Biochemist: The target is a GFA family protein from Rhizobium, with this sequence: MRDTAVNLHPAVGVQATGRLGGVVLRCYCADQPVEMEVSEPVSHNHLCGCSKCWKPQGASFAQIAVAPAGSVREHANASKLECVDADQKIQRYRCKACRTHMVGRVRDRDHHFYGLDFVHPELAANGEQPVIEFAAFVSSLMETGMSPSLTSGIRTRLKEAGIPAYDAFSPELMDIIAWHKVKIQNARQEAAA

The starting minibinder is: QSSSAEDSEDEENLSPKQRQLLDYQRKLTRLIQDFFHEGGVPDPDDPDSMASKLLRAIKSTYRAIKRFKKKNPGVPLDREEYVSLMSQARKLI

Predicted starting complex, target first:
């Protein structure tokens, strides 16, 4: 549990207990929190160092899991949700009061991630934690000012925790994205014919 | 002039070639994350789209790193991180 100087994410070191099927996610509001229900088990749970990912305060990484589109549904207080970047291809929804990000959705059929929703498992109301399968975009931490010495230490800590590190996504997730890319390209060619 | 906030042994301990390689890797990482967040599947009929521009930048940076590594085979690097990043970029291009 004792970390050096850098907090990776509160979920590192937490015993895995489930995959969030049938679990409610809550924002951090004390009163009337936004709640989202995850109806199917999540997959590809990972740490992400990307500068664009929502991270809980003090964490160097985000924790992000993949859910099938339509499996993450509004459960309570959805009037508090707002879309962060309405013009972006990934539609990120947060609580407008506490700014906690609740779900990322992709409605553009031409996007890499179409058919996937993204959630932050640390928001599970019952404390359930999926396995952290890998870390992505570790080098992105240096773009935010982290020294190479600290980054090297982070890779060591990830290895010691049994979390393989990639500078993008795991090979398995990259293959899923590549198959979706082929489907989009085929659909475009058929439409143009 | 920055005086104290940066850890001088980290950045200042890199040789010029190590720094150049790190800068390339940082650039490639940023381009890949932007490709997934800001782009989409490139459309050949729209070469000026964000997705097309990002993919071309990824290809160019990938090739520059391979060329740099071939010309500078002794430059110290984290082999696992290098292989992972280059493999992911290759799958995109």
């Amino acid at each position: 549990m004792r970390d050096t100087a850098v907090n990776l994410h509160p979920a590192v070191g937490v015993q895995a207990t489930g995959r969030l099927g049938g679990v409610v996610l809550r924002c951090y509001c004390a009163d009337q929190p936004v709640e989202m229900e995850v109806s199917e088990p999540v997959s590809h749970n990972h740490l992400c160092g990307c500068s664009k990912c929502w991270k809980p305060q003090g964490a160097s990484f985000a924790q992000i899991a993949v859910a099938p589109a339509g499996s993450v549904r509004e459960h309570a207080n959805a009037s508090k949700l707002e879309c962060v970047d309405a013009d972006q291809k990934i539609q990120r929804y947060r609580c407008k009061a506490c700014r906690t990000h609740m779900v990322g959705r992709v409605r553009d059929r031409d996007h890499h991630f179409y058919g996937l929703d993204f959630v932050h498992p640390e928001l599970a109301a019952n404390g359930e934690q999926p396995v952290i399968e890998f870390a992505a975009f570790v080098s992105s931490l240096m773009e935010t000012g982290m020294s190479p010495s600290l980054t090297s230490g982070i890779r060591t800590r990830l290895k010691e925790a049994g979390i393989p590190a990639y500078d993008a996504f795991s090979p398995e997730l990259m293959d899923i994205i590549a198959w979706h890319k082929v489907k989009i390209q085929n659909a475009r060619q058929e439409a143009a014919a | 002039q920055s005086s104290s906030a940066e850890d001088s042994e980290d950045e200042e301990n890199l040789s010029p070639k190590q720094r150049q390689l790190l800068d390339y890797q940082r650039k490639l990482t940023r381009l890949i994350q932007d490709f997934f967040h800001e782009g989409g599947v490139p459309d050949p009929d729209d070469p000026d789209s964000m997705a097309s521009k990002l993919l071309r930048a990824i290809k160019s940076t990938y090739r520059a790193i391979k060329r740099f590594k071939k010309k500078n085979p002794g430059v110290p690097l984290d082999r696992e991180e290098y292989v992972s990043l280059m493999s992911q970029a290759r799958k995109l291009i």

Where do they meet?

Structural biologist: At a mostly loop and helix surface, including target His112, Phe137, Asp167 and Met174. Every structure and outcome here is computed, and none is measured in an assay.

Biochemist: What do the binder loop substitutions p.Leu14Val and p.Pro42Lys do?

Structural biologist: The modelled interface deteriorates, with no reliable placement. Binder Leu14 has no steady contact, but Pro42's backbone hydrogen-bonds to target Arg188. Lysine may loosen that loop or repel the arginine.

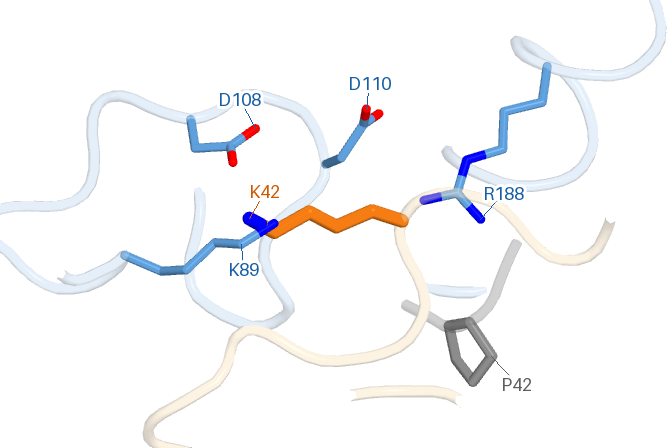
Binder p.Pro42Lys overlaid on the earlier pose, old side chain gray and new orange, with target Asp110 and Arg188 in blue. Dashes in these pictures mark polar contacts in a single prediction; the text goes by what most predictions agree on, which may be fewer bonds.

Biochemist: And p.Phe36Asp, in helix 1?

Structural biologist: It is computed to be unfavorable. The binder's ring rests against target His112, Phe113, Phe169, Met174 and Ile177. The mutant's position is uncertain, but a small carboxylate probably suits this largely hydrophobic pocket poorly.

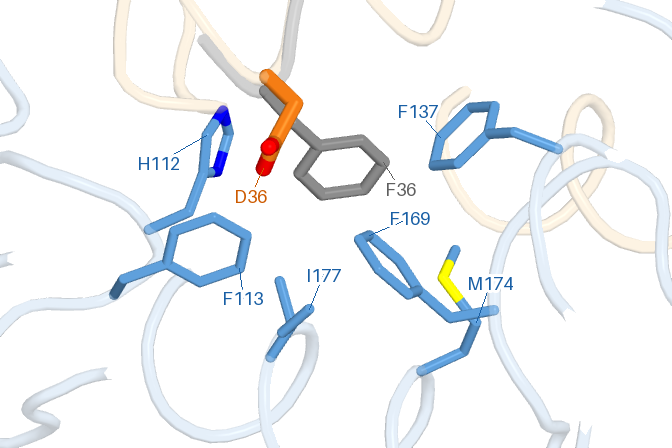
Binder p.Phe36Asp on the earlier pose, with target His112, Phe169 and Met174.

Biochemist: What about p.Thr29Glu, p.Gly40Ala and p.Ser84Val?

Structural biologist: The calculation disfavors them and finds no convincing arrangement. Originally, binder Thr29 meets target Ser139 and Ser140, Gly40's backbone bonds to target His112, and Ser84 touches target Tyr166. Larger side chains may crowd these spots.

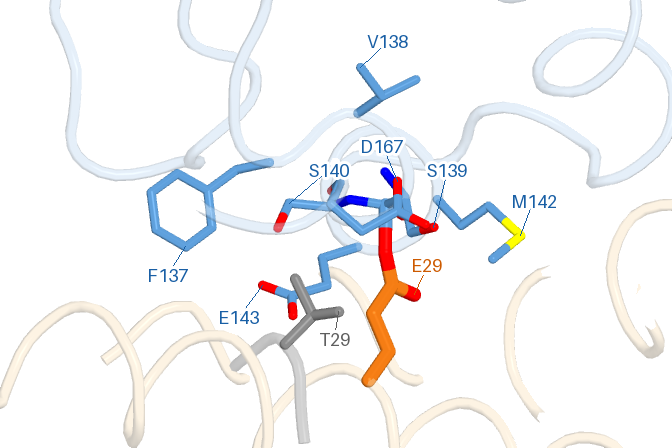
Binder p.Thr29Glu with target Ser139, Ser140 and Glu143.

Biochemist: And p.Gly39Asn with p.Gly40Phe, just after helix 1?

Structural biologist: This mutant is less likely to bind, by the model, and its pose is unresolved. Glycine permits unusual backbone angles, which this loop may need to reach target His112.

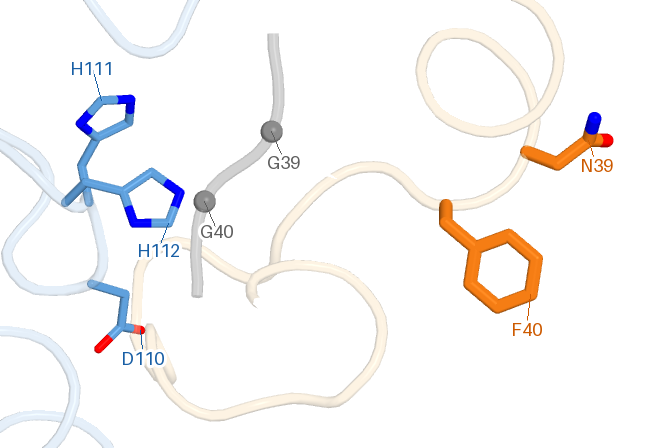
Binder p.Gly39Asn and p.Gly40Phe on the earlier pose, with target Asp110, His111 and His112.

Biochemist: How do p.Glu38Asp and p.Glu81Arg fare?

Structural biologist: The modelled interface improves, so this mutant replaces the start as the reference. Binder Asp38 keeps the salt bridge to target Lys52. In helix 3, position 81 switches its salt bridge from target Arg155 to target Asp167, though it now shares Arg155's charge. Either substitution could be responsible.

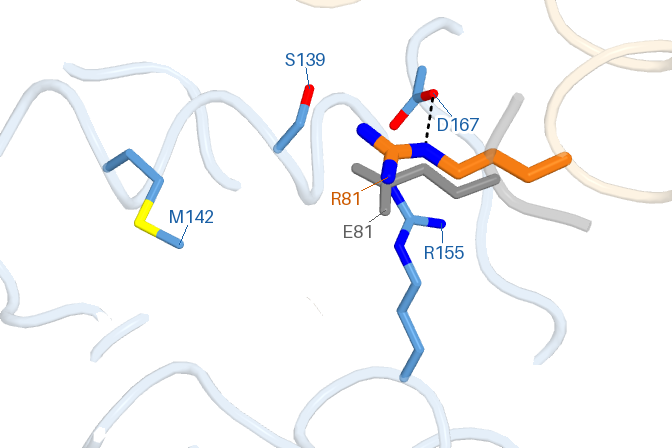
Binder p.Glu81Arg with target Arg155 and Asp167.

Biochemist: What follows from p.Ser8Pro, p.Arg81His and p.Leu85Phe?

Structural biologist: They are strongly disfavored by the calculation, leaving no dependable pose. Mostly neutral histidine probably cannot maintain the bridge to target Asp167, and phenylalanine may crowd that residue. Binder Ser8 only grazes the target.

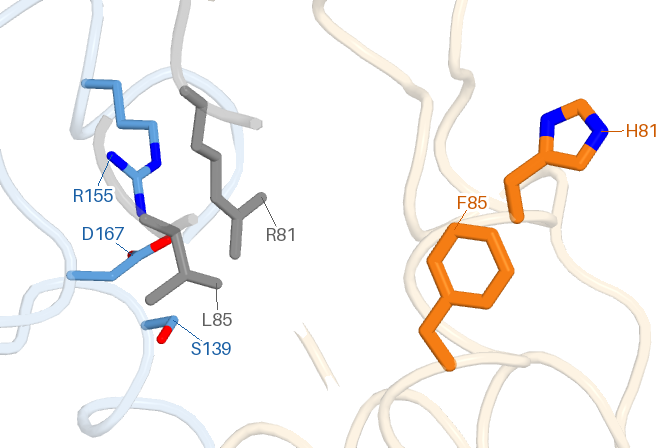
Binder p.Arg81His and p.Leu85Phe on the earlier pose, with target Arg155 and Asp167.

Biochemist: And p.His37Met with p.Arg81Ser?

Structural biologist: They are expected to reduce affinity greatly. Binder His37 lies against target Cys50 and Lys52 and hydrogen-bonds to target Arg92. No clear pose emerges, but methionine presumably forfeits that bond, and serine the bridge to target Asp167.

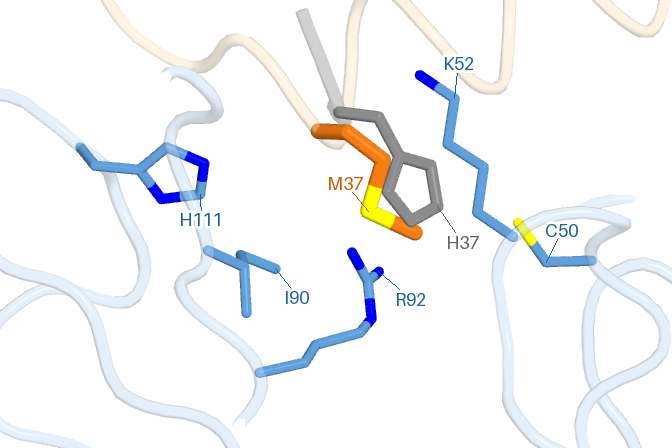
Binder p.His37Met with target Cys50, Lys52 and Arg92.

Biochemist: What about p.Asp38Pro, p.Leu85Thr and p.Ile93Phe?

Structural biologist: The modelled interface deteriorates sharply, and placement becomes uncertain. Proline removes the charge paired with target Lys52 and may distort helix 1. The other two positions make only glancing contact in the reference.

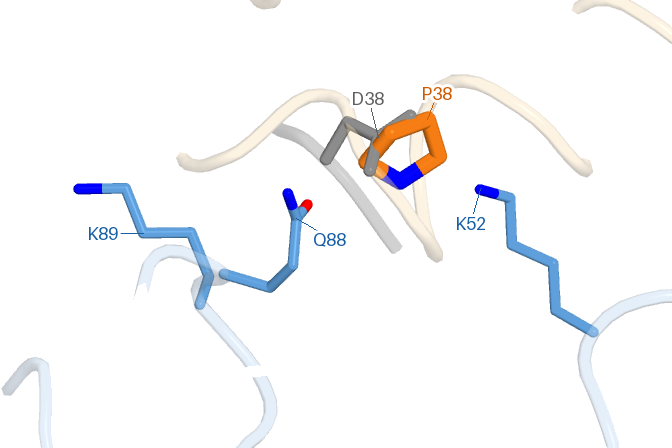
Binder p.Asp38Pro with target Lys52, Gln88 and Lys89.

Biochemist: And p.Ser8Arg, p.Leu85Gly and p.Gln88Glu?

Structural biologist: The combination is computed to be unfavorable, and the binder shifts. Its residue 88 loses hydrogen bonds to the backbone of target Ala168 and Phe169. Repulsion may contribute too: binder Glu88 approaches target Asp167, and binder Arg8 approaches target Arg2.

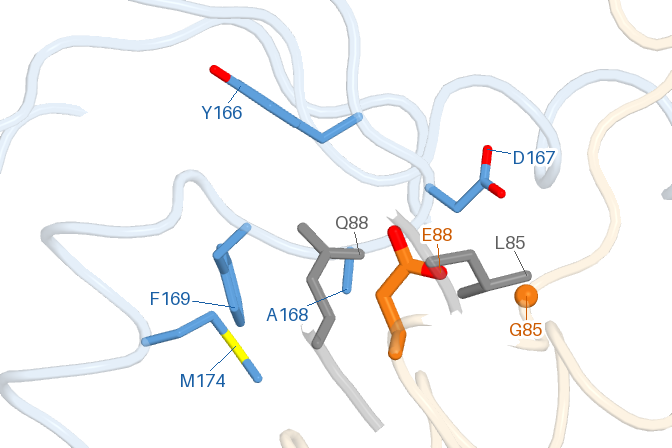
Binder p.Gln88Glu and p.Leu85Gly with target Asp167, Ala168 and Phe169.

Biochemist: How about p.Ile32Val with p.Leu92Gln?

Structural biologist: Binding is far less likely, by the model, with no settled pose. Binder Ile32 touches target Phe137, and binder Leu92 touches target Met174. Shortening one and making the other polar may weaken hydrophobic packing.

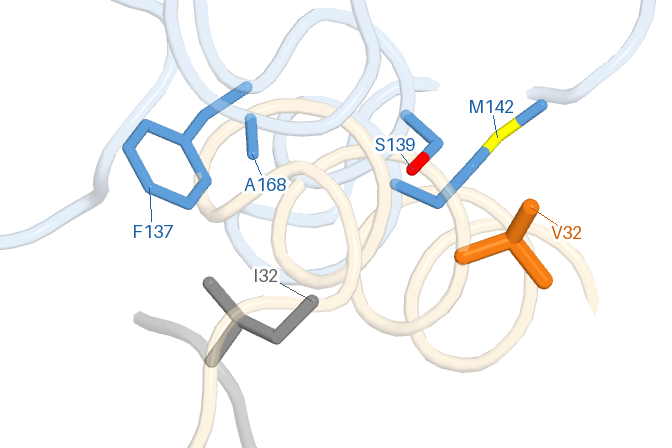
Binder p.Ile32Val on the earlier pose, with target Phe137.

Biochemist: And p.Thr29Lys with p.Phe35Ser, both in helix 1?

Structural biologist: The calculation heavily disfavors them and cannot place the binder reliably. Serine removes the ring lying against target His112, while lysine may be too long where threonine meets target Asp167.

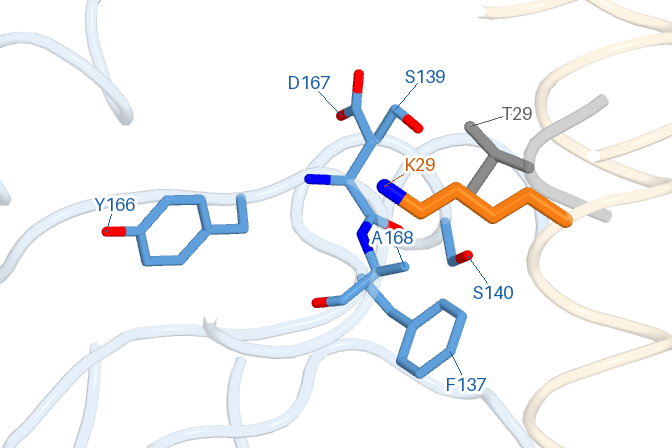
Binder p.Thr29Lys on the earlier pose, with target Ser139 and Asp167.

Biochemist: What do p.Ile32Gln, p.Ser84Gln and p.Lys91Phe do?

Structural biologist: They are expected to enhance affinity and join the reference. Binder Phe91 trades a salt bridge with target Asp175 for packing against target Met174, a good partner for an aromatic ring. Binder Gln84 reaches target Asp167, while Gln32 only brushes target Phe137. The helix 3 gains may outweigh the losses, though no substitution is isolated.

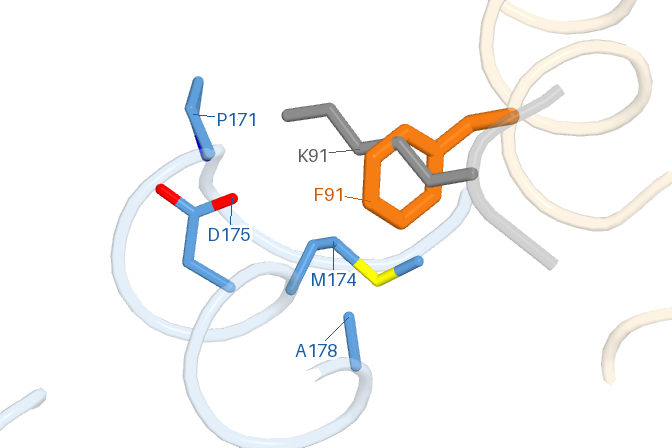
Binder p.Lys91Phe with target Met174, Asp175 and Ala178.

Biochemist: And p.Phe35Leu, p.Asp43Ala and p.Arg81Leu?

Structural biologist: They are computed to be very unfavorable, without a trustworthy pose. In the reference, binder Phe35 meets target His112, Asp43 pairs with target Arg188, and Arg81 now hydrogen-bonds to target Ser152 and Pro148's backbone. Nonpolar side chains at 43 and 81 cannot supply those polar links.

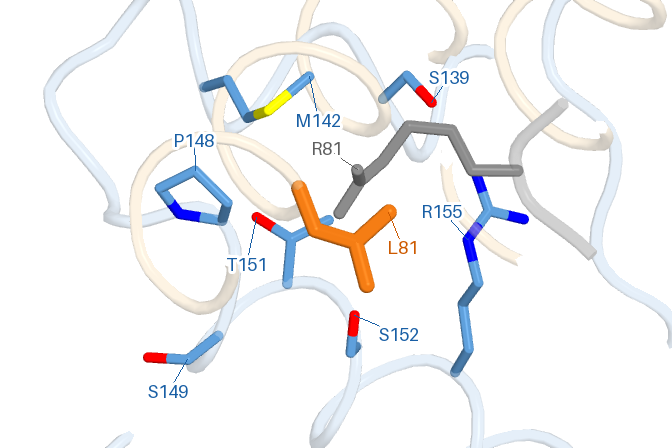
Binder p.Arg81Leu on the earlier pose, with target Met142, Pro148 and Ser152.

Biochemist: What about p.Phe35Leu alone?

Structural biologist: It too is much less likely to bind, by the model, and lacks a clear pose. Leucine is still hydrophobic, which suggests target His112 prefers a flat aromatic partner.

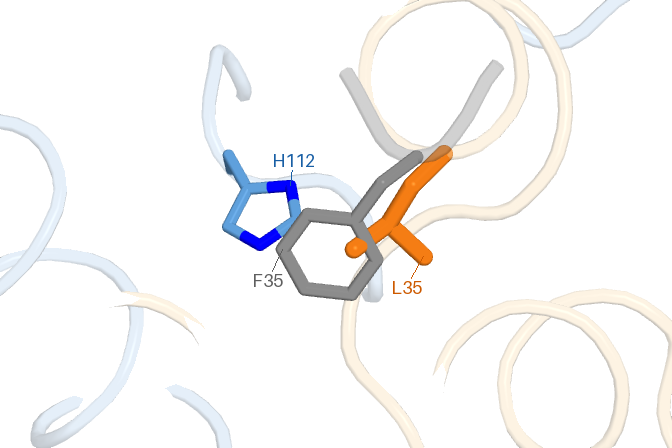
Binder p.Phe35Leu with target His112.

Biochemist: And p.Leu22Met, earlier in helix 1?

Structural biologist: The modelled interface deteriorates markedly. Methionine keeps contact with target Pro148 but loses target Met142. Elsewhere, binder Asp43 loses its bridge to target Arg188, and binder Asp78 its bond to target Ser152. Branched leucine may seat the helix better.

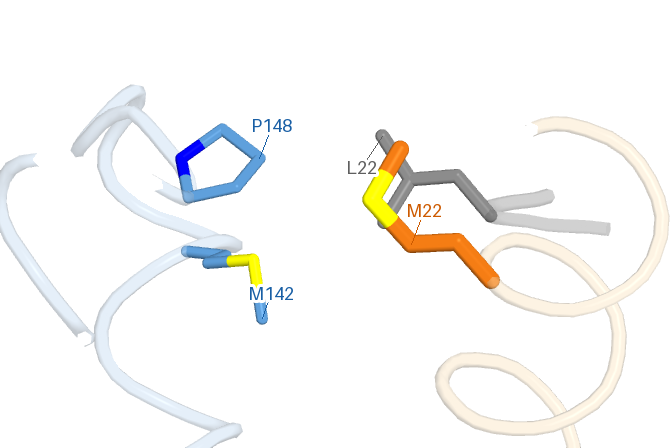
Binder p.Leu22Met with target Met142 and Pro148.

Biochemist: How does p.Gln88Val fare, in helix 3?

Structural biologist: It is favored by the calculation and carried into the reference. Valine keeps contact with target Ala168 and adds target Asp167. Binder Gln84 gains a hydrogen bond to target Ala165's backbone, although binder Phe36 loses target Phe113. The compact side chain may let the helix settle more snugly.

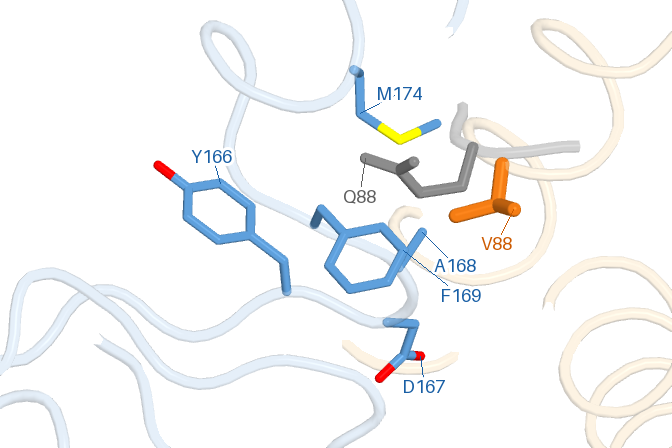
Binder p.Gln88Val with target Asp167 and Ala168.

Biochemist: And p.Thr29Ile?

Structural biologist: It is expected to reduce affinity substantially. Isoleucine still meets target Ser139 and Ser140 and adds target Glu143, but binder Asp38 loses its bridge to target Lys52, and binder Val41 its backbone bond to target Asp110. Nonpolar bulk at this polar spot may disturb contacts farther along.

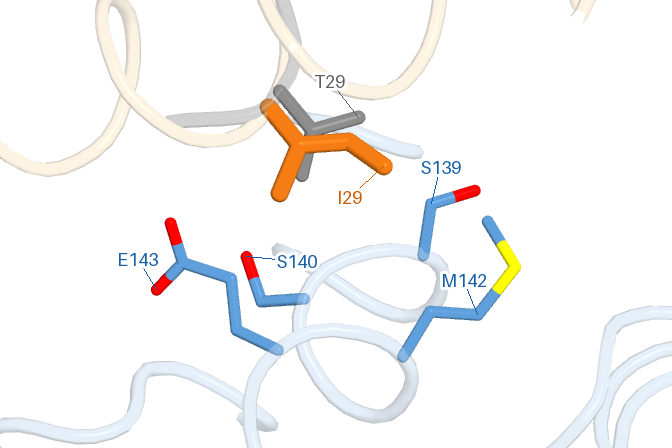
Binder p.Thr29Ile with target Ser139, Ser140 and Glu143.

Biochemist: What about p.Glu11Tyr, p.Gln33Leu and p.Phe36Trp?

Structural biologist: The calculation strongly disfavors them, and the pose moves. Binder Leu33 cannot make glutamine's hydrogen bonds to target Ser51 and Ser140. Binder Trp36 reaches target Phe113 and Ile177 but may wedge the partners apart, since links to target Lys52 and Asp110 disappear. Binder Tyr11 makes no steady contact.

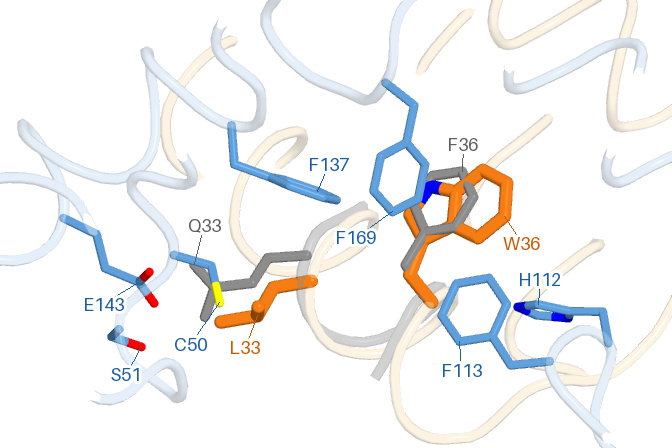
Binder p.Phe36Trp and p.Gln33Leu with target Ser51, His112 and Phe113.

Biochemist: Which design comes out best overall?

Structural biologist: The one carrying p.Ile32Gln, p.Glu38Asp, p.Glu81Arg, p.Ser84Gln, p.Gln88Val and p.Lys91Phe. Its interface is confidently predicted, and by the model it is far more likely to bind than the start.

Its sequence is: QSSSAEDSEDEENLSPKQRQLLDYQRKLTRLQQDFFHDGGVPDPDDPDSMASKLLRAIKSTYRAIKRFKKKNPGVPLDRERYVQLMSVARFLI

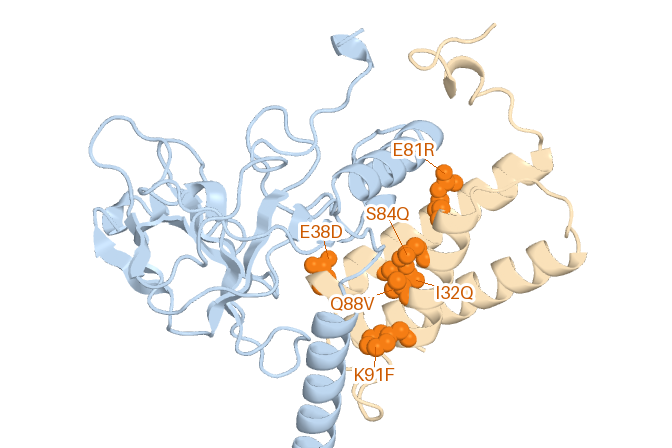
The final complex, target pale blue and binder pale orange, with side chains that differ from the start as orange spheres.

Biochemist: So what does this target want from a binder?

Structural biologist: In helix 1, the predictions favor aromatic Phe35 against target His112 and Phe36 in the pocket by target Phe169 and Met174, supported by branched Leu22 and small, polar Thr29. Single substitutions back all four. With less direct evidence, they favor hydrogen bonding from binder Gln33 and His37, an acid at 38 facing target Lys52, and a glycine-containing loop reaching target Asp110 and Arg188.

In helix 3, they favor compact Val88, plus Arg81, Gln84 and Phe91, whose gains appear only in combinations. They disfavor charge in the hydrophobic pocket, losing the ring at 35 and extra bulk at 29, and probably also replacing Arg81 or the loop glycines, or putting an acid at 88. An added local contact can accompany a worse prediction when polar links elsewhere give way.